# Designing a minibinder against Alba

The surface covered by this binder is largely helical, with isoleucines and a phenylalanine lying among charged side chains. It belongs to the DNA/RNA-binding protein Alba from a Candidatus Pacearchaeota archaeon, and the sequence used may represent just one domain. The binder has 72 residues and three helices.

Target sequence: MEQSDKTQQPPSNKEEQQKPKEKIDNNVILIGSKPLINYIRSISVQLTIKKSTEVIIRSRGKFISKAVDIVEIARRKFLEKEGIKIKNIKISSEEFEKEGRKVNVSAMDIILGR

Starting binder: QRERLRAMRRFLRRMRRFNRNLPRIFREYLGDDTDPEEPAAAAAQNRRMFREAERALDAEDAELFERVLERY

Backbone model:
Amino acid sequence: MEQSDKTQQPPSNKEEQQKPKEKIDNNVILIGSKPLINYIRSISVQLTIKKSTEVIIRSRGKFISKAVDIVEIARRKFLEKEGIKIKNIKISSEEFEKEGRKVNVSAMDIILGR
Amino acid sequence: QRERLRAMRRFLRRMRRFNRNLPRIFREYLGDDTDPEEPAAAAAQNRRMFREAERALDAEDAELFERVLERY
Repeated sequence: MEQSDKTQQPPSNKEEQQKPKEKIDNNVILIGSKPLINYIRSISVQLTIKKSTEVIIRSRGKFISKAVDIVEIARRKFLEKEGIKIKNIKISSEEFEKEGRKVNVSAMDIILGR
Repeated sequence: QRERLRAMRRFLRRMRRFNRNLPRIFREYLGDDTDPEEPAAAAAQNRRMFREAERALDAEDAELFERVLERY
């Protein structure tokens, strides 16, 4: 019985792979299929309007290169005078099950802050 | 509260400037054949967002300003 085949469905855009975290300042931005400008705005709001100390840009699989583009455009072209730095980059693999097979998807967090 | 609204007005002005340069920025970082057909739709959505955000600032409603930016 594999009704909870949470490892069978690829985590394309579902919440099975993350639990919403009810935090006072939500500083994690998950990169997906929206236009780049939406993510650049979200990063900028977090760092300059909400004044978060850090923002985490999280991405998986094919969205990893998009996340790099978003971070570099935001840092170099919008937040240039804000003193924003890439503080850390974390790379990992997430394992899940798809149709009875174990599969891995690459994941990356880019931590931006002052 | 005045400082917060001033920061929001500066943010909106900077975002407008960024938006004006968006086609060039996309070409510099994404190359010639990266998704350029979506800039018009993104630009239209941003213009709507700018209008709504500006109305929130005119009403001195910082919470509405944030909701507008998060909705788009």

All structures and effects on binding described here come from computation, not experiment. Each variant is built on, and compared with, the incumbent, meaning the best design so far. Changes always refer to binder residues.

## 1. F18->I and M49->W

F18 in helix 1 touches target I37, I40, I73, K77 and F78, while M49 in helix 2 rests against target R41. Together the changes are predicted to be tolerated, and the incumbent stays. The smaller I18 reaches only K77 and F78, and W49 remains against R41. The tryptophan may offset the lost packing, but the effects cannot be separated.

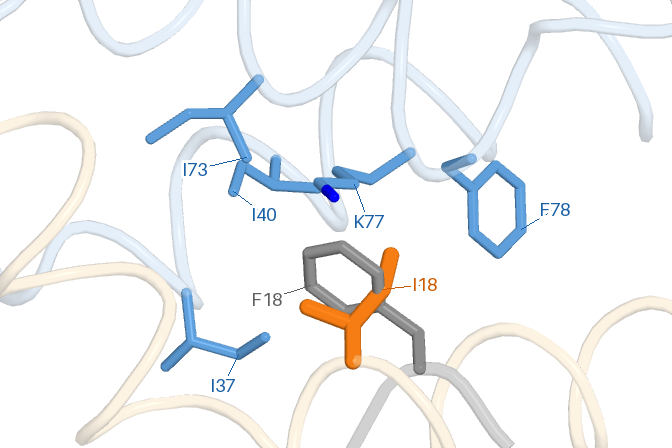
F18->I is shown with target I37, I40, I73, K77 and F78, with the old side chain gray, the new one orange and target residues blue. In every panel, a dashed line is a polar contact in that particular model; the text goes by what most predictions agree on, which may be fewer bonds.

## 2. F26->Y

F26 in helix 1 lies against target L36. Adding a hydroxyl is computed to be favorable, and Y26 is carried forward. The tyrosine only grazes L36, so the contacts do not explain the gain.

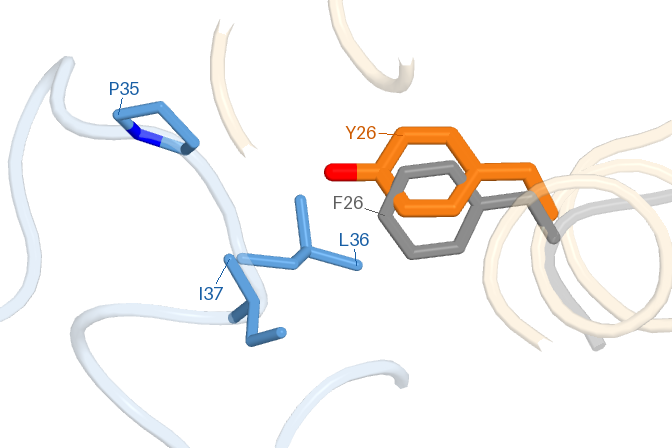
F26->Y is shown with target P35, L36 and I37.

## 3. I25->L and L69->E

I25 in helix 1 contacts target I73. L69 in helix 3 touches target R41 and V45, and its backbone hydrogen-bonds to R41. This variant is a poorer predicted binder and is dropped. E69 gains a salt bridge to R41 but loses the backbone bond, and L25 leaves I73. Hydrogen bonds to target F78 and R76 also disappear, so the new charge pair apparently cannot cover the losses.

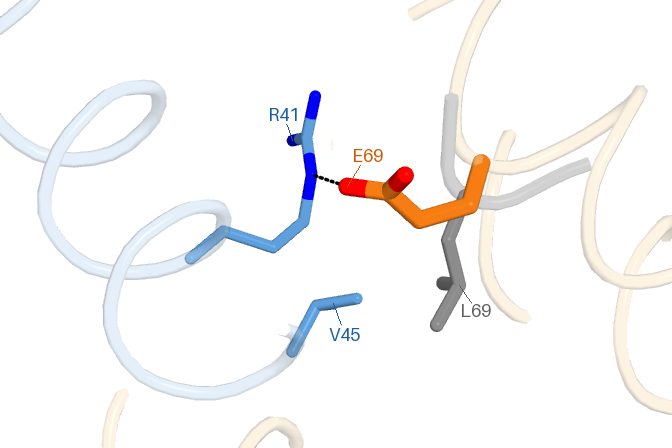
L69->E is shown with target R41 and V45.

## 4. Y29->F, D33->R and E63->D

Y29 in helix 1 touches target I73 and K77 and hydrogen-bonds to R76. Neither D33, in a loop, nor E63, in helix 3, has a lasting target contact. The modelled interface improves, and all three changes are kept. F29 lies against I73, R76 and K77, R33 forms a salt bridge with target D69, and D63 stays clear. Binder E38 also engages target P35 and L36. The new charge pair is a plausible contributor, though no change is isolated.

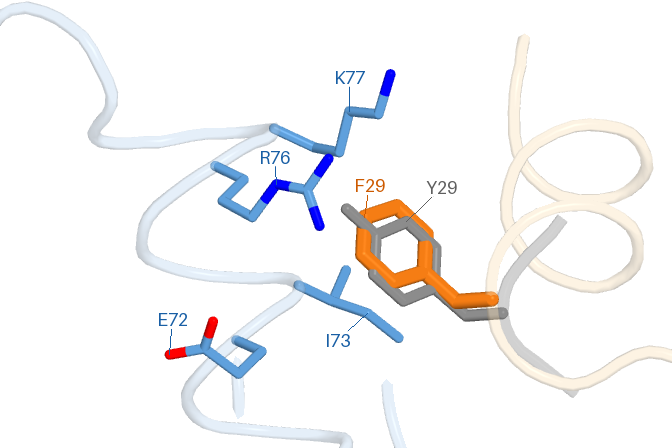
Y29->F is shown with target E72, I73, R76 and K77.

## 5. L22->Q and R27->K

In helix 1, L22 meets target I37, while R27 makes no persistent contact. Predicted binding is essentially unchanged, so the incumbent stands. Q22 only brushes I37, and K27 remains uninvolved, suggesting that the leucine contributes little.

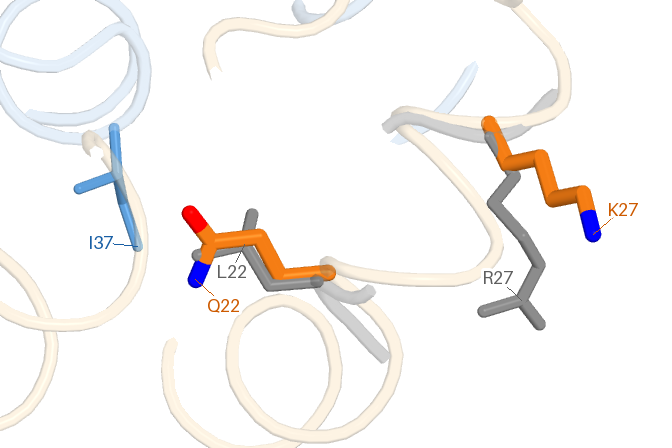
L22->Q and R27->K are shown with target I37.

## 6. L69->Q

Binder L69 touches target V45 and bonds through its backbone to target R41. Glutamine is predicted to be tolerated, without displacing the incumbent. It preserves both interactions and adds a side-chain hydrogen bond to R41, which may merely replace a bond to water.

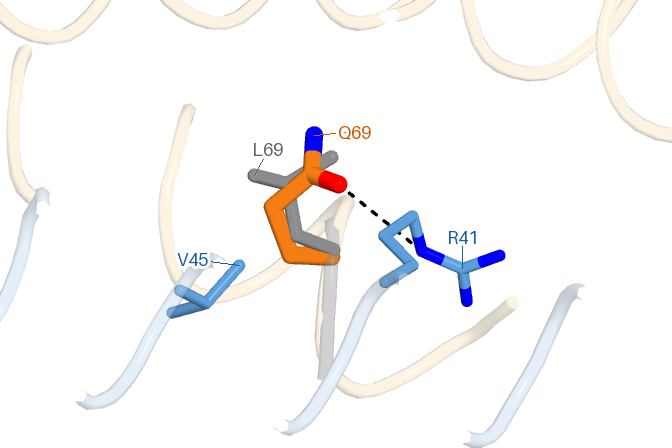
L69->Q is shown with target R41 and V45.

## 7. E28->S

E28 in helix 1 forms a salt bridge with target K77. The modelled interface holds level, and E28 is retained. Serine loses the bridge, while binder F29 picks up target E72. The charge pair seems dispensable, as solvent-exposed pairs often are.

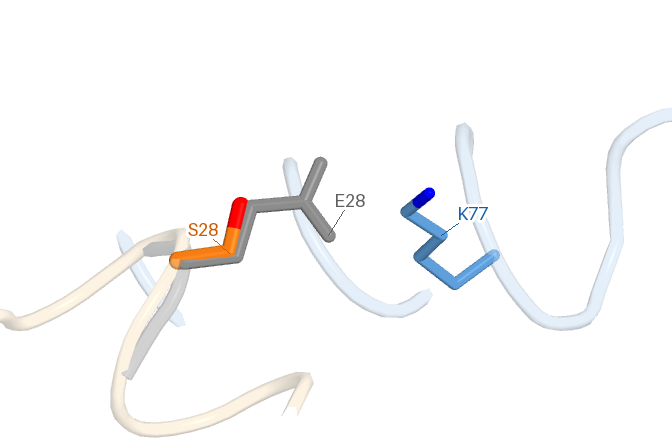
E28->S is shown with target K77.

## 8. R13->P and M15->F

Both sit in helix 1, where R13 does not engage the target and M15 touches target I37, R41 and F78. The pair is predicted to be advantageous and joins the incumbent. F15 keeps those partners and P13 has none, while a few contacts from helices 2 and 3 lapse. A rigid ring may fill this site better than methionine, but its effect is not separated from that of proline, which usually strains a helix.

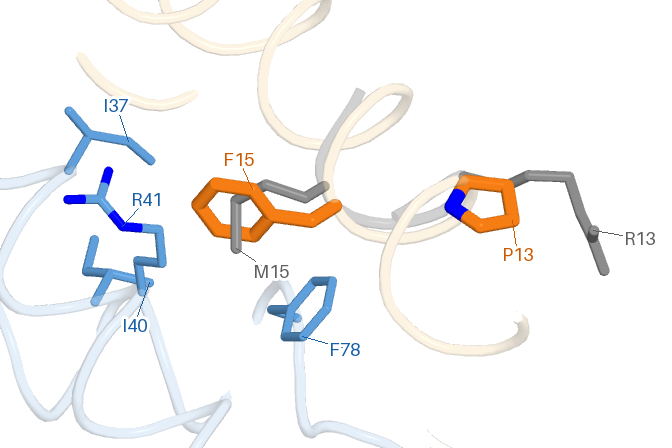
M15->F and R13->P are shown with target I37, I40, R41 and F78.

## 9. M8->S, F18->Y and F29->K

Along helix 1, M8 touches target I49, F18 spans target I37, I40, I73, K77 and F78, and F29 covers target I73, R76 and K77. The modelled interface deteriorates sharply, and the variant is discarded. S8 scarcely reaches I49. Y18 bonds to the K77 backbone but leaves the isoleucines, and K29 retains only I73, bringing positive charge near a basic patch. The combined loss of nonpolar packing is the likely cause.

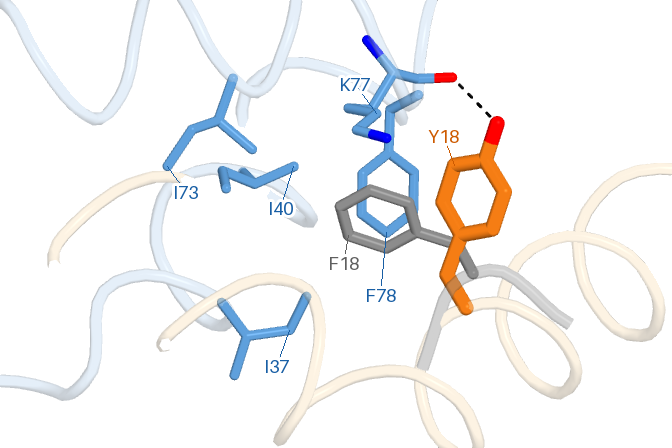
F18->Y is shown with target I37, I40, I73, K77 and F78.

## 10. E28->K and M49->F

Binder E28 pairs with target K77, and binder M49 leans on target R41. The changes are computed to be neutral and are not adopted. K28 places like charges together, while F49 stays against R41. With variants 1 and 7, this suggests that both positions are permissive.

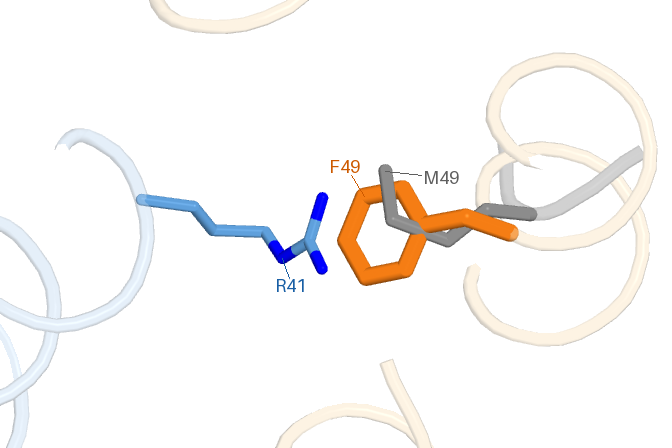
M49->F is shown with target R41.

## 11. R10->N and Y72->F

R10 in helix 1 has no regular partner, and the terminal Y72 hydrogen-bonds through its backbone to target N38 and R41. Predicted binding hardly moves, leaving the incumbent in place. N10 stays free and F72 keeps both bonds, which do not involve the hydroxyl.

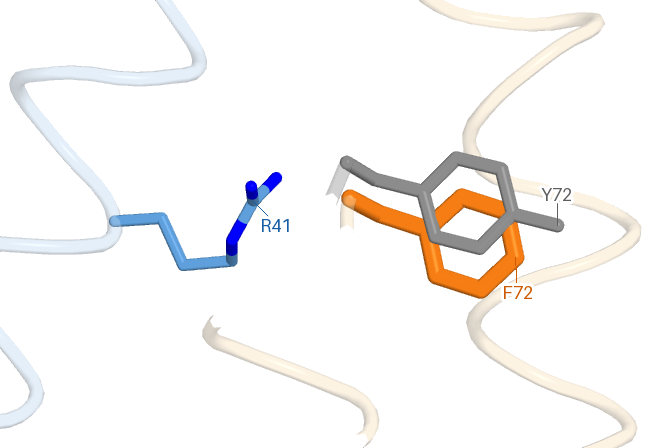
Y72->F is shown with target R41.

## 12. L30->H

L30 in helix 1 rests against target D69. Histidine is computed to be unfavorable, so leucine stays. H30 hydrogen-bonds to D69, but the salt bridge from binder R33 to that residue disappears. Histidine probably competes with a better partner for the same carboxylate.

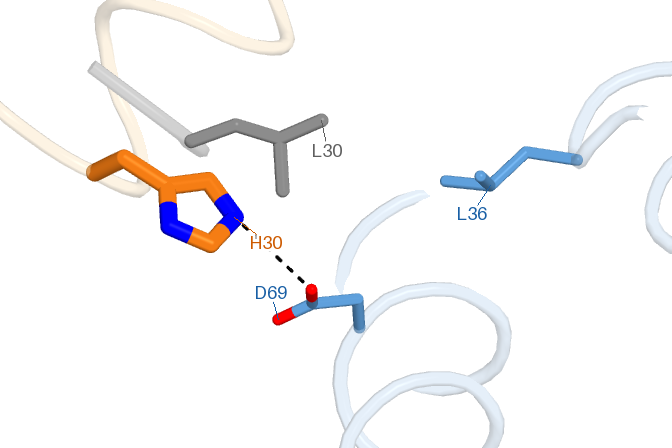
L30->H is shown with target L36 and D69.

## 13. F11->I, I25->T and Y72->F

F11 in helix 1 contacts target S44, V45, I49 and F78. Binder I25 now touches target K77, and the Y72 backbone bonds to target N38 and R41. The combination is predicted to be damaging and is set aside. I11 gains target T48 but loses V45 and I49, T25 shifts to I73, and F72 bonds to K34 in place of R41. Since Y72->F was tolerated in variant 11, suspicion falls on the other two changes.

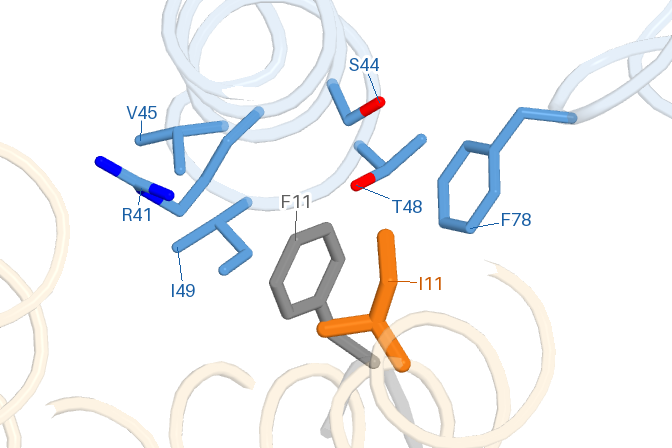
F11->I is shown with target R41, S44, V45, T48, I49 and F78.

## 14. P39->V and R47->E

P39 and R47 lie in helix 2, neither in sustained contact with the target. The result is a better predicted binder and becomes the incumbent. The new side chains also stay clear, but binder F15 gains target I40 and binder N19 gains target I37, while binder Y72 loses its bond to R41. The benefit may be indirect, through how the helices settle.

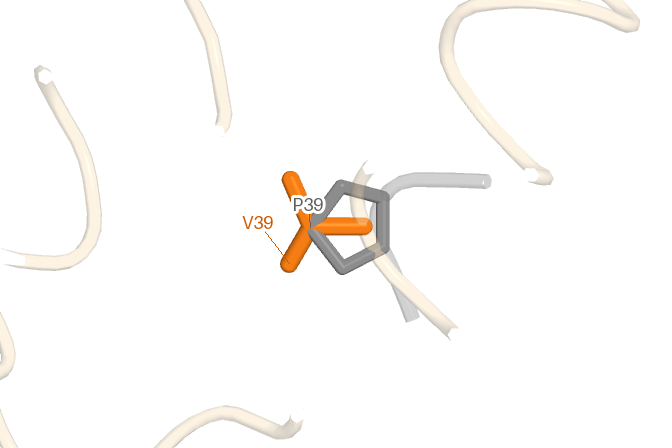
P39->V is shown, with no target residue near enough to draw.

## 15. R14->N, F29->D and L69->Y

R14 in helix 1 touches target F78, bonds to its backbone and pairs with target E82. Binder F29 covers target I73, R76 and K77, and binder L69 holds target R41. The modelled interface deteriorates, and nothing is kept. D29 forms salt bridges with R76 and K77, but N14 loses both polar links and Y69 loses the backbone bond to R41. As in variant 3, new charge pairs seem unable to repay the disruption.

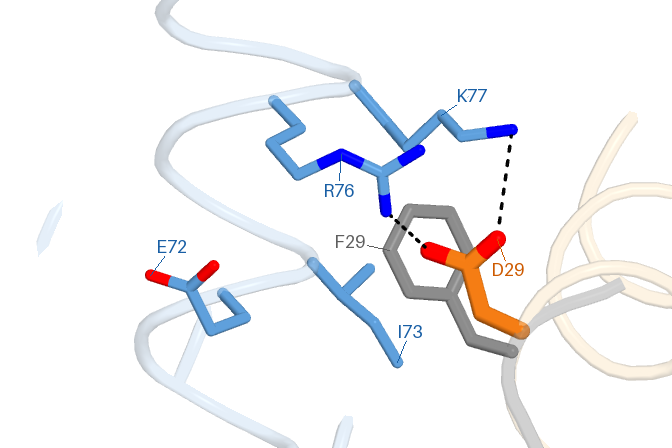
F29->D is shown with target E72, I73, R76 and K77.

## 16. M8->L, R10->W and Y72->W

Binder M8 touches target I49, R10 sits near the like-charged target K51, and the Y72 backbone bonds to target N38. The set is computed to be unfavorable and is rejected. L8 keeps I49, W10 reaches target T48 and E82, and W72 trades its bond for contact with R41. Binder R14 loses its polar links to F78 and E82, perhaps crowded by W10.

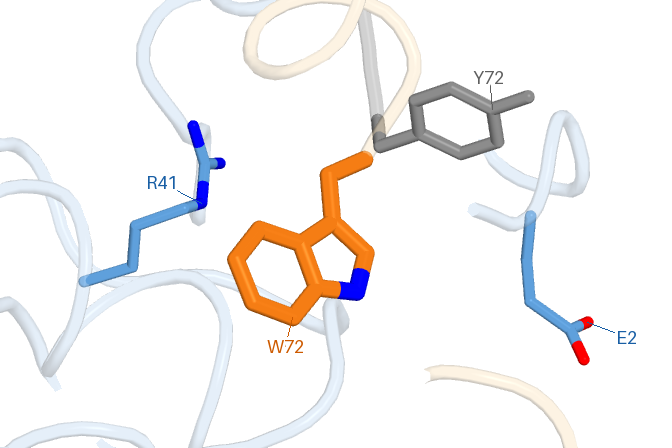
Y72->W is shown with target E2 and R41.

## 17. F11->L and E70->Q

Binder F11 spans target S44, V45, I49 and F78, while E70 in helix 3 forms a salt bridge with target K50. This is a much poorer predicted binder, and the incumbent remains. L11 loses S44 and V45, Q70 only skims K50, and binder F15 slips off target I37 and I40. Together with variant 13, this points to a need for the ring at position 11, though the lost bridge may share the blame.

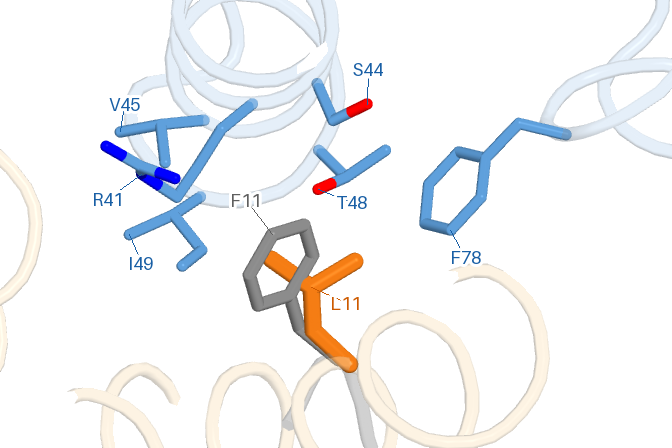
F11->L is shown with target R41, S44, V45, T48, I49 and F78.

## 18. M8->Q

Binder M8 lies against target I49. Glutamine is predicted to be tolerated but brings no advantage, so methionine stays. Q8 still touches I49, and binder E66 gains a salt bridge with target K50. Reach may matter more here than strict hydrophobicity.

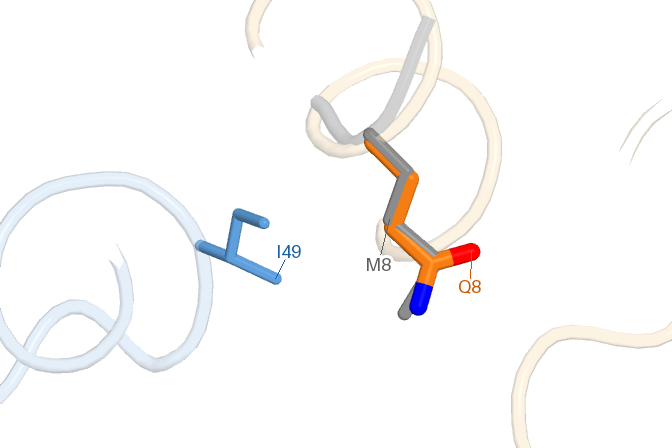
M8->Q is shown with target I49.

## What this target wants

The best design is variant 14, carrying R13->P, M15->F, F26->Y, Y29->F, D33->R, P39->V, R47->E and E63->D. It is a far better predicted binder than the start, with a confidently modelled interface.

Final binder: QRERLRAMRRFLPRFRRFNRNLPRIYREFLGDRTDPEEVAAAAAQNERMFREAERALDAEDADLFERVLERY

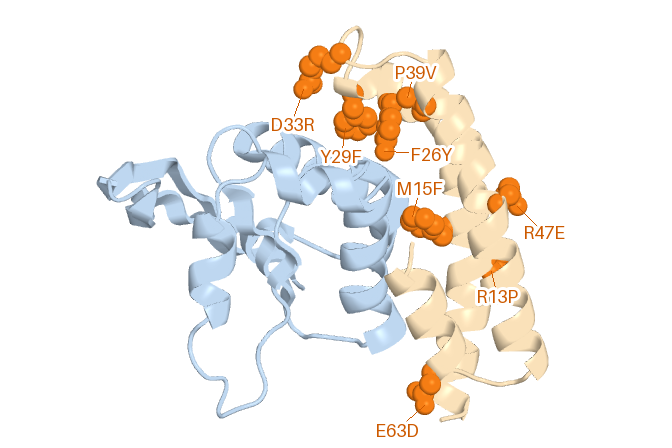
The final complex shows the target in pale blue and the binder in pale orange, with side chains that differ from the start as orange spheres.

The predictions favor an aromatic face on helix 1. Binder F11 covers target V45, I49 and F78, F15 and F18 share target I37, I40 and F78, and F29 lies across target I73, R76 and K77. Only Y26, which in the final model bonds to the target I37 backbone and touches I73, shows its benefit in isolation.

Around this face, the models favor arginine at binder 14 for target F78 and E82, and arginine at 33 for target D69, with leucine beside it at 30. Binder E70, paired with target K50, and the backbone bond from binder 69 to target R41 also appear worth preserving. Binder positions 22, 28 and 49 seem forgiving, and 8 accepts glutamine.

The predictions argue against histidine at 30 and, less directly because those changes came in groups, against smaller side chains at 11, charged ones at 29 and new polar contacts that displace existing ones.